# Design review: a minibinder against a Micrococcaceae glutaredoxin family protein

The target was a glutaredoxin family protein from Micrococcaceae, and the sequence used may represent a single domain of it.

Target sequence: MSSVQTPREIKLLVRSGCHLCLAAAKTLDEVTSRLGYTWQSVDIDEDPELLAQHSEEVPVLLVDGRVRDFWVIDAQRLESLLAG

Starting minibinder, 72 residues: SNEAEVIDALYKEIKDIIFELGIDPEDRKIVKKVIRVFKKVVKKAKSPKKLAEIKKDLKEVKKEIKKIKKED

Computed backbone of the complex, before any changes:
């Protein structure tokens, strides 16, 4: 039985020098590869609007354009979000 | 390092409080107010302090976050 999987837009907003961003990327890799999704990192230092909005809370997890988590990304919460 | 581990644990604890209290991370006003309260605790965590002392401070931060949520 093949599963029907809704396409999801998954982005991790990051900055240079962000000590939590490496761990967050590893969590995204682990969860998304297991569930068959891809994701992209977005360096907000290159986007003045994103920098103004998110500079103090990176890394920020966006799913389908909405902030769902930040700083330390919770793998179980992300998995539940993507499985629904 | 021990300092990095303490700081990372602190970020996780505060974020967990936000979700425990039902605050939507998309709500930019509330989240930014919470970040402002939290910055004070992060500055203290960069001094030589034991994790147990930082956890006492987190109980007070949780009370402040509850007040912020009630106002919104």
């Amino acid at each position: 039985m093949s599963s029907v999987q809704t396409p999801r837009e998954i982005k991790l907003l990051v900055r240079s020098g962000c000590h939590l961003c490496l761990a967050a990327a590893k969590t995204l890799d682990e969860v998304t590869s297991r569930l068959g999704y891809t994701w992209q990192s977005v360096d907000i230092d290159e986007d003045p609007e994103l920098l103004a909005q998110h500079s103090e809370e990176v890394p920020v997890l966006l799913v389908d354009g909405r902030v769902r988590d930040f700083w330390v990304i919770d793998a179980q919460r992300l998995e539940s979000l993507l499985a629904g | 390092s021990n300092e990095a581990e303490v700081i990372d644990a602190l970020y996780k604890e505060i974020k967990d409080i936000i979700f425990e209290l039902g605050i939507d991370p998309e709500d930019r006003k509330i989240v930014k107010k919470v970040i402002r309260v939290f910055k004070k605790v992060v500055k203290k965590a960069k001094s030589p302090k034991k994790l147990a002392e930082i956890k006492k401070d987190l109980k007070e931060v949780k009370k402040e976050i509850k007040k912020i949520k009630k106002e919104d």

The site centered on the target's strand from Arg66 to Phe70 and the loop residues Trp71 and Val72. Around these lay His19 and Leu20, a polar patch of Gln53, Glu56 and Glu57, and Arg77. The binder met this surface with its first two helices and the loop between them. All structures and binding effects here came from model predictions, and experiments might show something different.

Each design was made from, and compared with, the best sequence up to that point, called the parent sequence.

## 1. E26I and R28V

The design with E26I and R28V was predicted to bind far worse than the starting sequence. In the binder's loop, Ile26 still lay against target Arg66 but lacked Glu26's hydrogen bond to the Val67 backbone. In helix 2, Val28 gave up arginine's salt bridge to target Glu57, although binder Lys32 formed one instead. Losing polar contacts may have been costly, but neither change was tested alone.

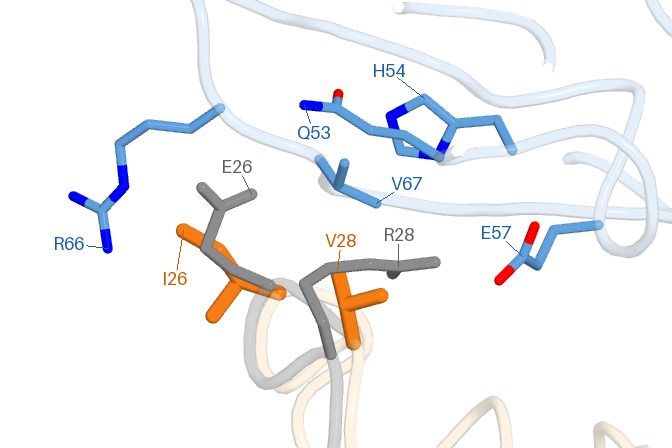
E26I and R28V, with old side chains in gray, new ones in orange, and target Gln53, His54, Glu57, Arg66 and Val67 in blue. Dashes in these pictures mark polar contacts in a single prediction; the text counts only contacts that most of the models share.

## 2. F19Y and R28V

Pairing F19Y with R28V was computed to be unfavorable. Phe19, in helix 1, had rested against target Asp69 and Arg77, whereas tyrosine hydrogen-bonded to Asp69. Val28 touched target Val67 in place of the Glu57 salt bridge. Either exchange could have been responsible, and a new salt bridge from binder Glu26 to target Arg68 did not compensate.

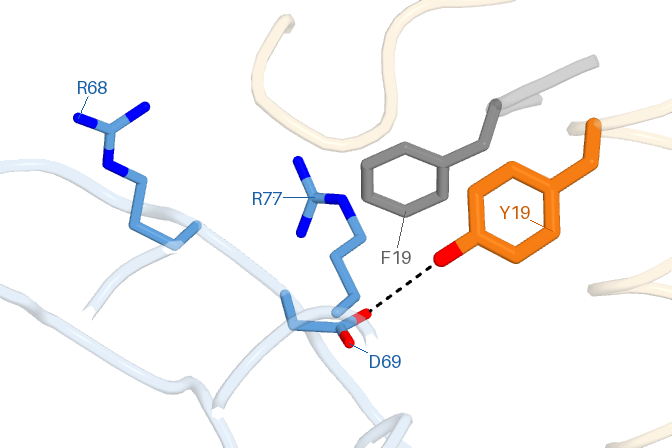
F19Y beside target Arg68, Asp69 and Arg77.

## 3. A4Q

A4Q left predicted binding about the same. Ala4, early in helix 1, had no consistent contact with the target, while the longer glutamine reached target His19. This peripheral contact apparently added little, and the change was not kept.

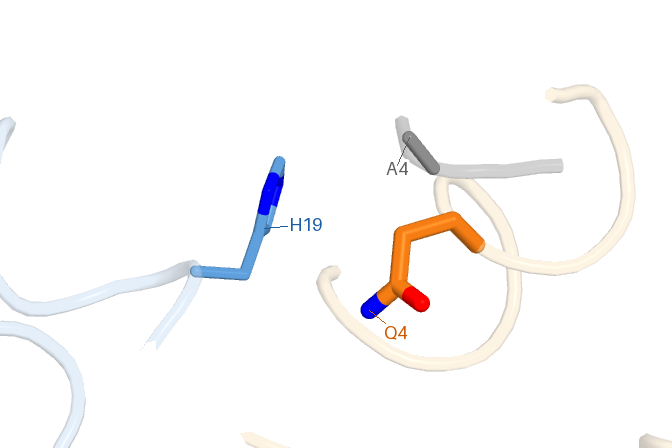
A4Q beside target His19.

## 4. K12N and D24A

The calculation disfavored K12N combined with D24A. Asn12 kept lysine's contact with target Val72 from helix 1, and Ala24 lost only a glancing contact with target Val67. However, nearby binder Glu26 let go of target Arg66 and Val67, and binder Tyr11 left target Leu20. Asp24 may have helped shape the loop, though its effect was not separated from that of K12N.

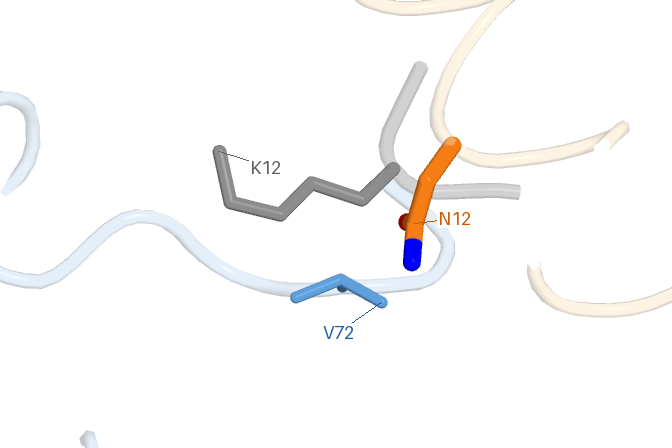
K12N beside target Val72.

## 5. F38L

F38L was computed to be roughly neutral and was not carried forward. Leucine sat against target Trp71 from helix 2, as phenylalanine had. In this setting, a smaller hydrophobic side chain seemed able to stand in for the aromatic ring.

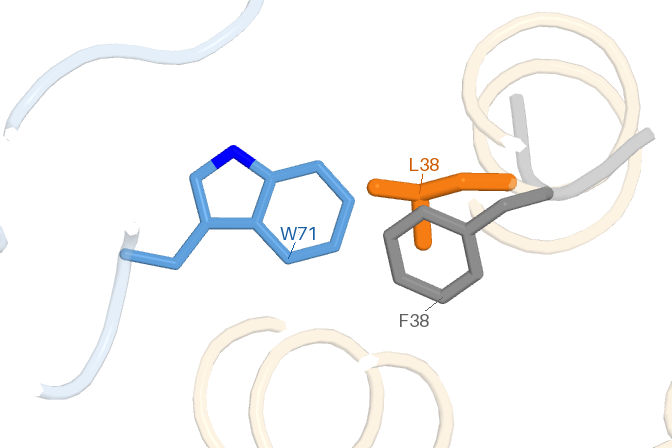
F38L beside target Trp71.

## 6. D8L and K39Y

Together, D8L and K39Y made no clear difference to predicted binding. In helix 1, Leu8 lost aspartate's hydrogen bond to target His19 and only grazed Leu20 and Val72. In helix 2, Tyr39 traded lysine's salt bridge with target Glu56 for a hydrogen bond to that residue's backbone and contact with Trp71. Gains and losses may have canceled, or both may have been small. Neither change was kept.

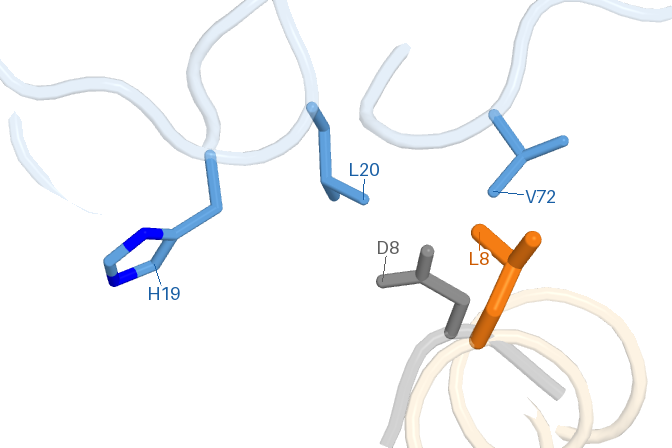
D8L with target His19, Leu20 and Val72.

## 7. Y11F and F38L

Y11F with F38L was predicted to destabilize the complex. Phe11, in helix 1, still met target Leu20 and Trp71, and Leu38 still met Trp71, so the contacts did not explain the result. Because F38L alone had been neutral, the likely cause was the missing tyrosine hydroxyl, either by itself or together with the smaller residue at position 38.

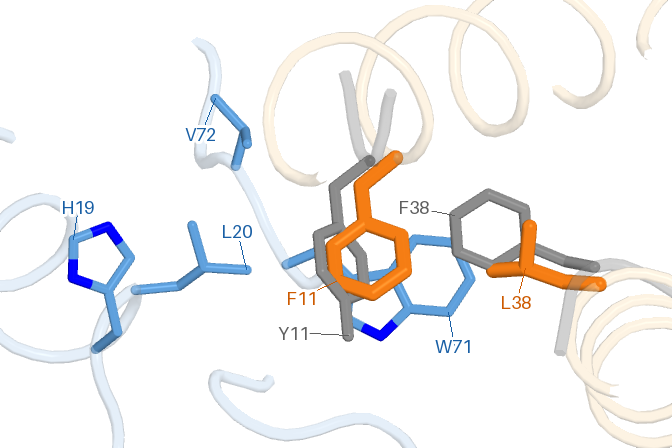
Y11F and F38L with target His19, Leu20, Trp71 and Val72.

## 8. D24E

The D24E design was predicted to bind about as well as the parent sequence, which stayed in place. The longer loop residue no longer brushed target Val67. Binder Glu26 gained a salt bridge to target Arg66 while losing its packing there and its hydrogen bond to the Val67 backbone, possibly an even trade.

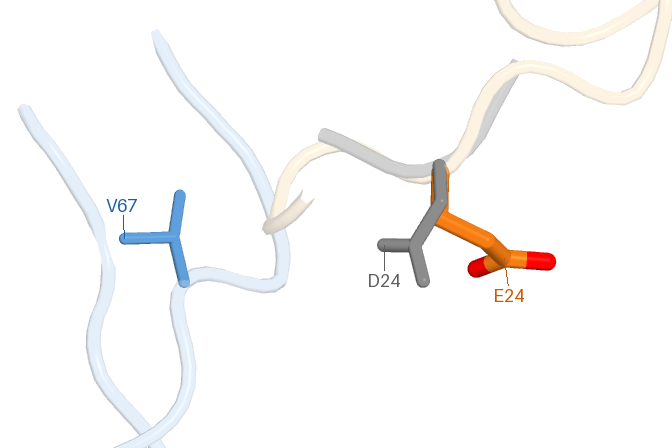
D24E near target Val67.

## 9. K39R

K39R was neither favored nor disfavored by the calculation and was set aside. Arginine reproduced lysine's packing and salt bridge with target Glu56, suggesting that either long, positive side chain suited this acidic loop residue.

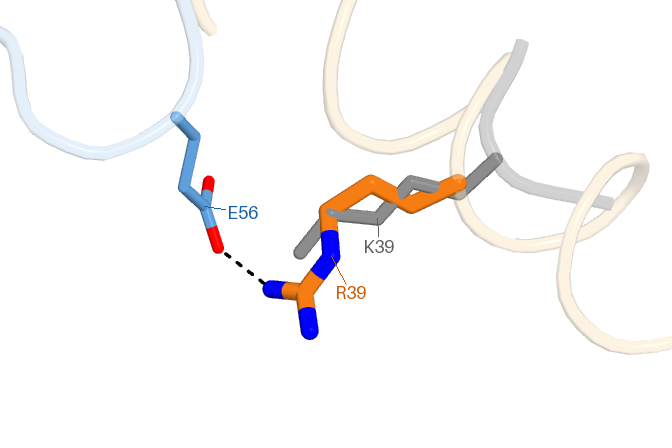
K39R beside target Glu56.

## 10. E13F and R28P

The combination of E13F and R28P was computed to be strongly unfavorable. In the parent sequence, Glu13 of helix 1 made no stable target contact, while Arg28 paired with target Glu57. The new design could not be placed reliably, so its contacts were unknown. Proline removed the charge and may have disturbed helix 2, but a contribution from Phe13 could not be excluded.

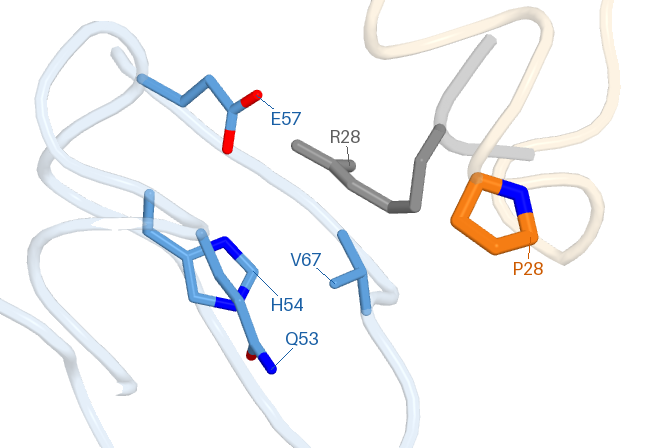
R28P with target Gln53, His54, Glu57 and Val67.

## 11. K49E

K49E had no appreciable effect on predicted binding and was not retained. Neither lysine nor glutamate engaged the target from this binder loop position, which probably explained why reversing the charge was tolerated.

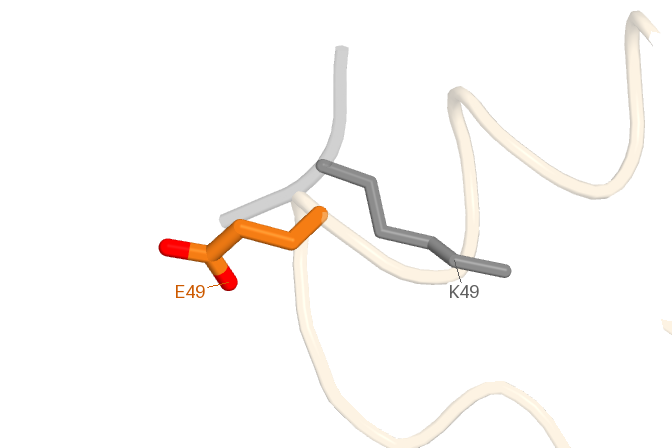
K49E, with no target residue close enough to be drawn.

## 12. I18V and E26D

The design with I18V and E26D was predicted to bind better and became the parent sequence. In helix 1, Val18 lost isoleucine's faint contact with target Phe70. Asp26 kept the contact with target Arg66 and the hydrogen bond to the Val67 backbone, and now packed against Val67 too. Binder Arg28 also gained a hydrogen bond to target His54, and binder Ile35 reached target Glu56. The shorter acid may have seated the loop more snugly on the strand, but the gain belonged to the pair.

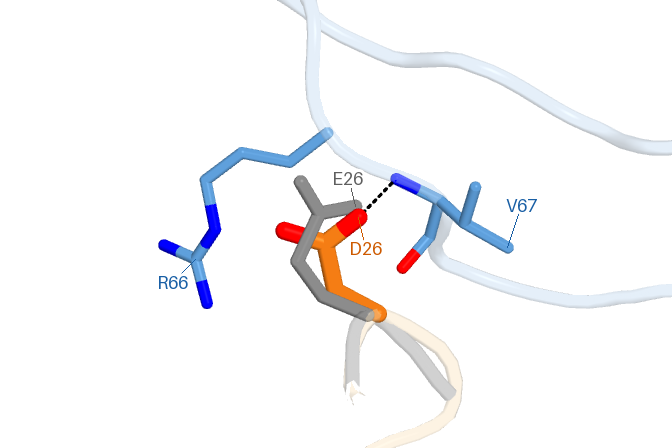
E26D beside target Arg66 and Val67.

## 13. K15N

With K15N, computed binding stayed level with that of the new parent sequence, and lysine was retained. From helix 1, Lys15 had formed a salt bridge to target Asp69, touched Phe70 and hydrogen-bonded to the Val72 backbone, while lying near the positive Arg77. Asn15 instead hydrogen-bonded to Asp69, Arg77 and the Phe70 backbone. These bonds and the relief of charge repulsion may have offset the lost salt bridge.

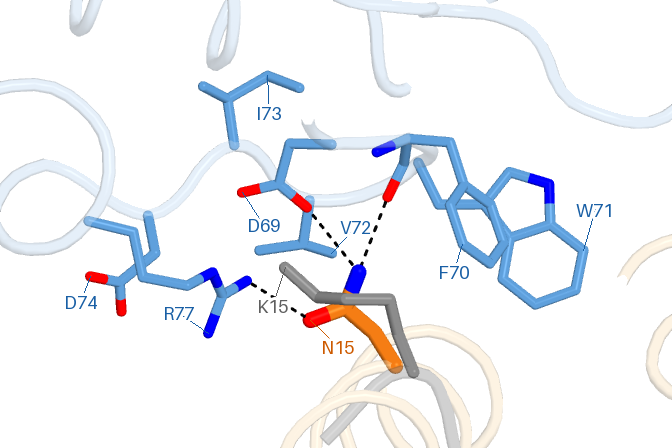
K15N with target residues including Asp69, Phe70, Val72 and Arg77.

## 14. D26L and F38M

D26L with F38M was predicted to destabilize the complex greatly. Asp26 had held target Arg66 and Val67, and Phe38 had lain against target Trp71, but no dependable bound arrangement emerged for their replacements. Since position 38 had accepted leucine, suspicion fell mainly on Leu26, whose side chain could not hydrogen-bond to the strand. This design alone could not settle that.

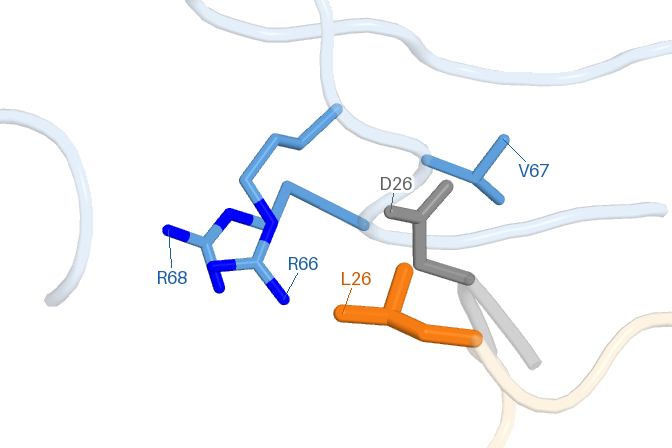
D26L with target Arg66, Val67 and Arg68.

## 15. D26Y

On its own, D26Y was strongly disfavored by the calculation. The binder's position was again too uncertain to read new contacts, but here a single change was responsible. A bulky, neutral ring probably could not reproduce the fit of a small carboxylate beside target Arg66 and the Val67 backbone.

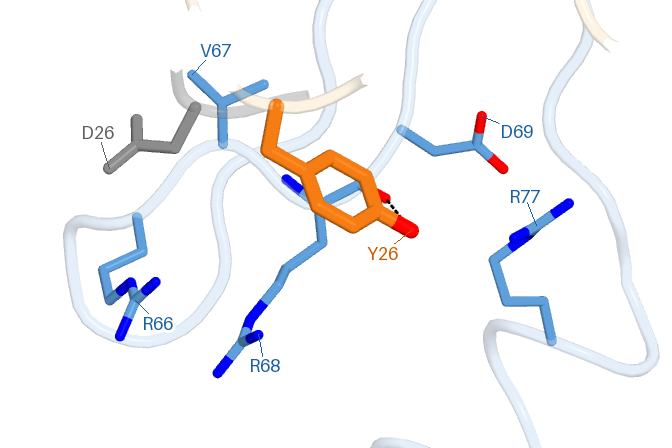
D26Y with target Arg66 through Asp69 and Arg77.

## 16. K15Q

The K15Q design was predicted to bind worse. Glutamine replaced the salt bridge to target Asp69 with a hydrogen bond, bonded to the Phe70 and Val72 backbones, and leaned on Val72. Binder Arg28 lost its bond to target His54. K15N had shed both that bond and the charge without penalty, so neither loss was a sufficient explanation. Unlike asparagine, glutamine made no bond to target Arg77, which may have left it less well compensated.

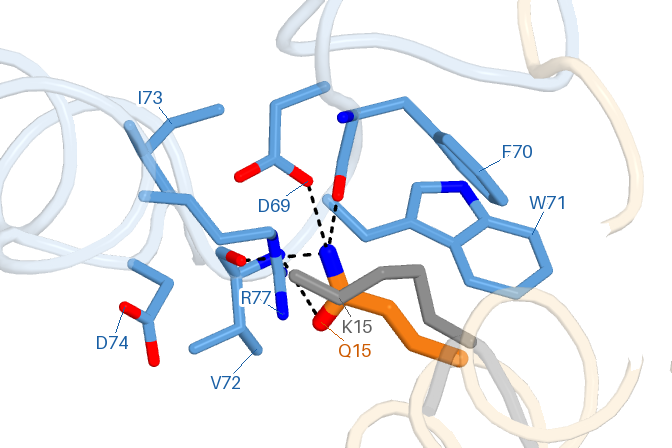
K15Q with target residues including Asp69, Phe70, Val72 and Arg77.

## 17. I14K and R28L

I14K and R28L together were computed to be highly unfavorable. In the parent sequence, Ile14 of helix 1 lightly touched target Trp71, and Arg28 bonded to target His54, Glu57 and the Gln53 backbone. The new design gave no trustworthy model of the complex. A leucine side chain could not supply those polar bonds, and lysine may have put a charge in a hydrophobic setting, so either could have contributed.

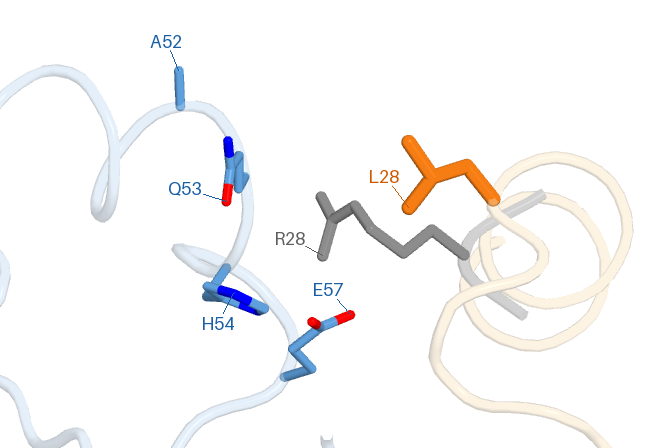
R28L laid onto the parent sequence's pose, with target Ala52, Gln53, His54 and Glu57.

## 18. I35V

I35V was predicted to stabilize the complex and was carried into the parent sequence. In helix 2, valine kept isoleucine's contacts with target Glu56 and Trp71 but no longer touched Glu57. That glutamate instead packed against binder Val31 and formed a salt bridge with binder Lys32. Trimming one carbon may have given it room to engage these neighbors.

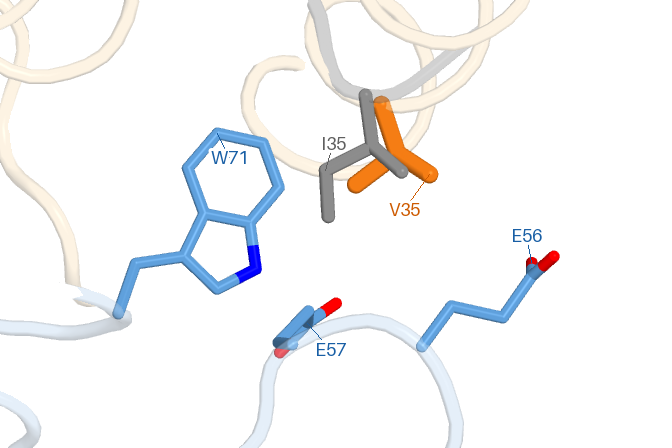
I35V with target Glu56, Glu57 and Trp71.

## 19. A4Q

Made on the updated parent sequence, A4Q was computed to be about neutral and was not kept. Where alanine had no lasting contact, glutamine both touched and hydrogen-bonded to target His19. An exposed bond like this may gain little over bonding to water.

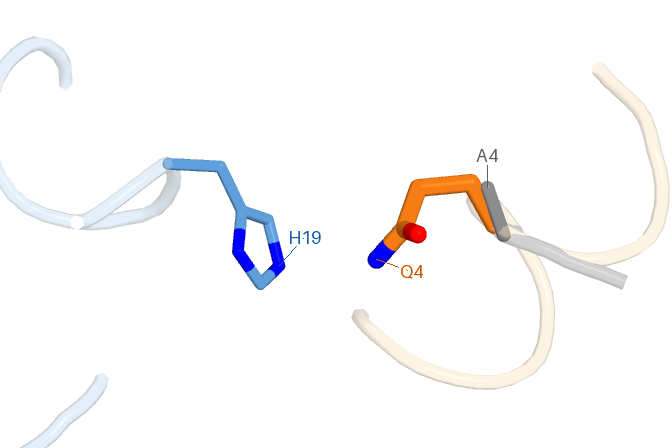
A4Q next to target His19.

## The resulting sequence

Design 18 was the best overall. It carried I18V, E26D and I35V, each a shortening by one carbon, and was predicted to bind far better than the starting sequence, with a confidently modelled interface.

Final sequence: SNEAEVIDALYKEIKDIVFELGIDPDDRKIVKKVVRVFKKVVKKAKSPKKLAEIKKDLKEVKKEIKKIKKED

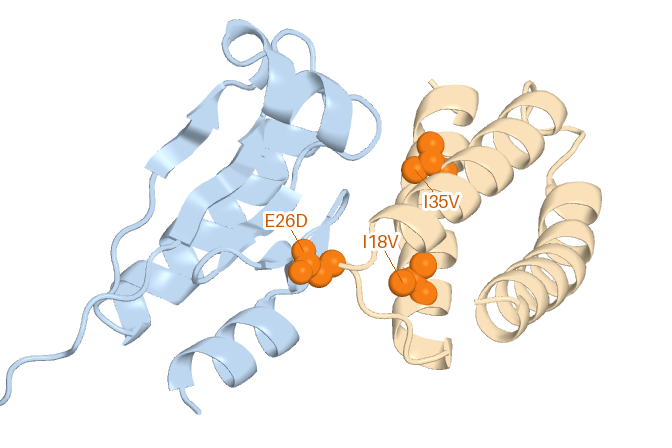
The whole final complex, with the target in pale blue, the binder in pale orange, and the side chains changed by I18V, E26D and I35V as orange spheres.

## What the predictions favored

The favored design covered the target's two aromatic residues with hydrophobic side chains. Binder Tyr11, Val35 and Phe38 met target Trp71, while binder Pro25, Val31 and the chain of Lys15 met target Phe70. Valine was preferred to isoleucine at position 35, the only gain traced to a single change. Leucine was tolerated at 38, but not alongside Y11F.

At binder position 26, the predictions favored an acid facing target Arg66 and the Val67 backbone, with aspartate in the best design. There, binder Asp24 and Asp26 both formed salt bridges to Arg66. Every design with isoleucine, leucine or tyrosine at 26 was predicted to bind far worse, although only tyrosine was tested alone.

Positive binder residues matched the target's acids: Lys15 with Asp69, Lys32 with Glu57, and Lys39 with Glu56. Arginine served equally at 39, and position 15 accepted asparagine, whereas glutamine was disfavored. Every design that replaced binder Arg28 lost predicted binding, though each carried a second change, and in the final model Arg28 only rested against target Gln53. Reaching for target His19 from position 4, or reversing the charge at 49, brought no computed benefit.

Overall, the predictions favored compact hydrophobic packing around target Phe70 and Trp71 with complementary charges nearby, and they argued against bulky or nonpolar replacements at binder position 26 and, less certainly, position 28.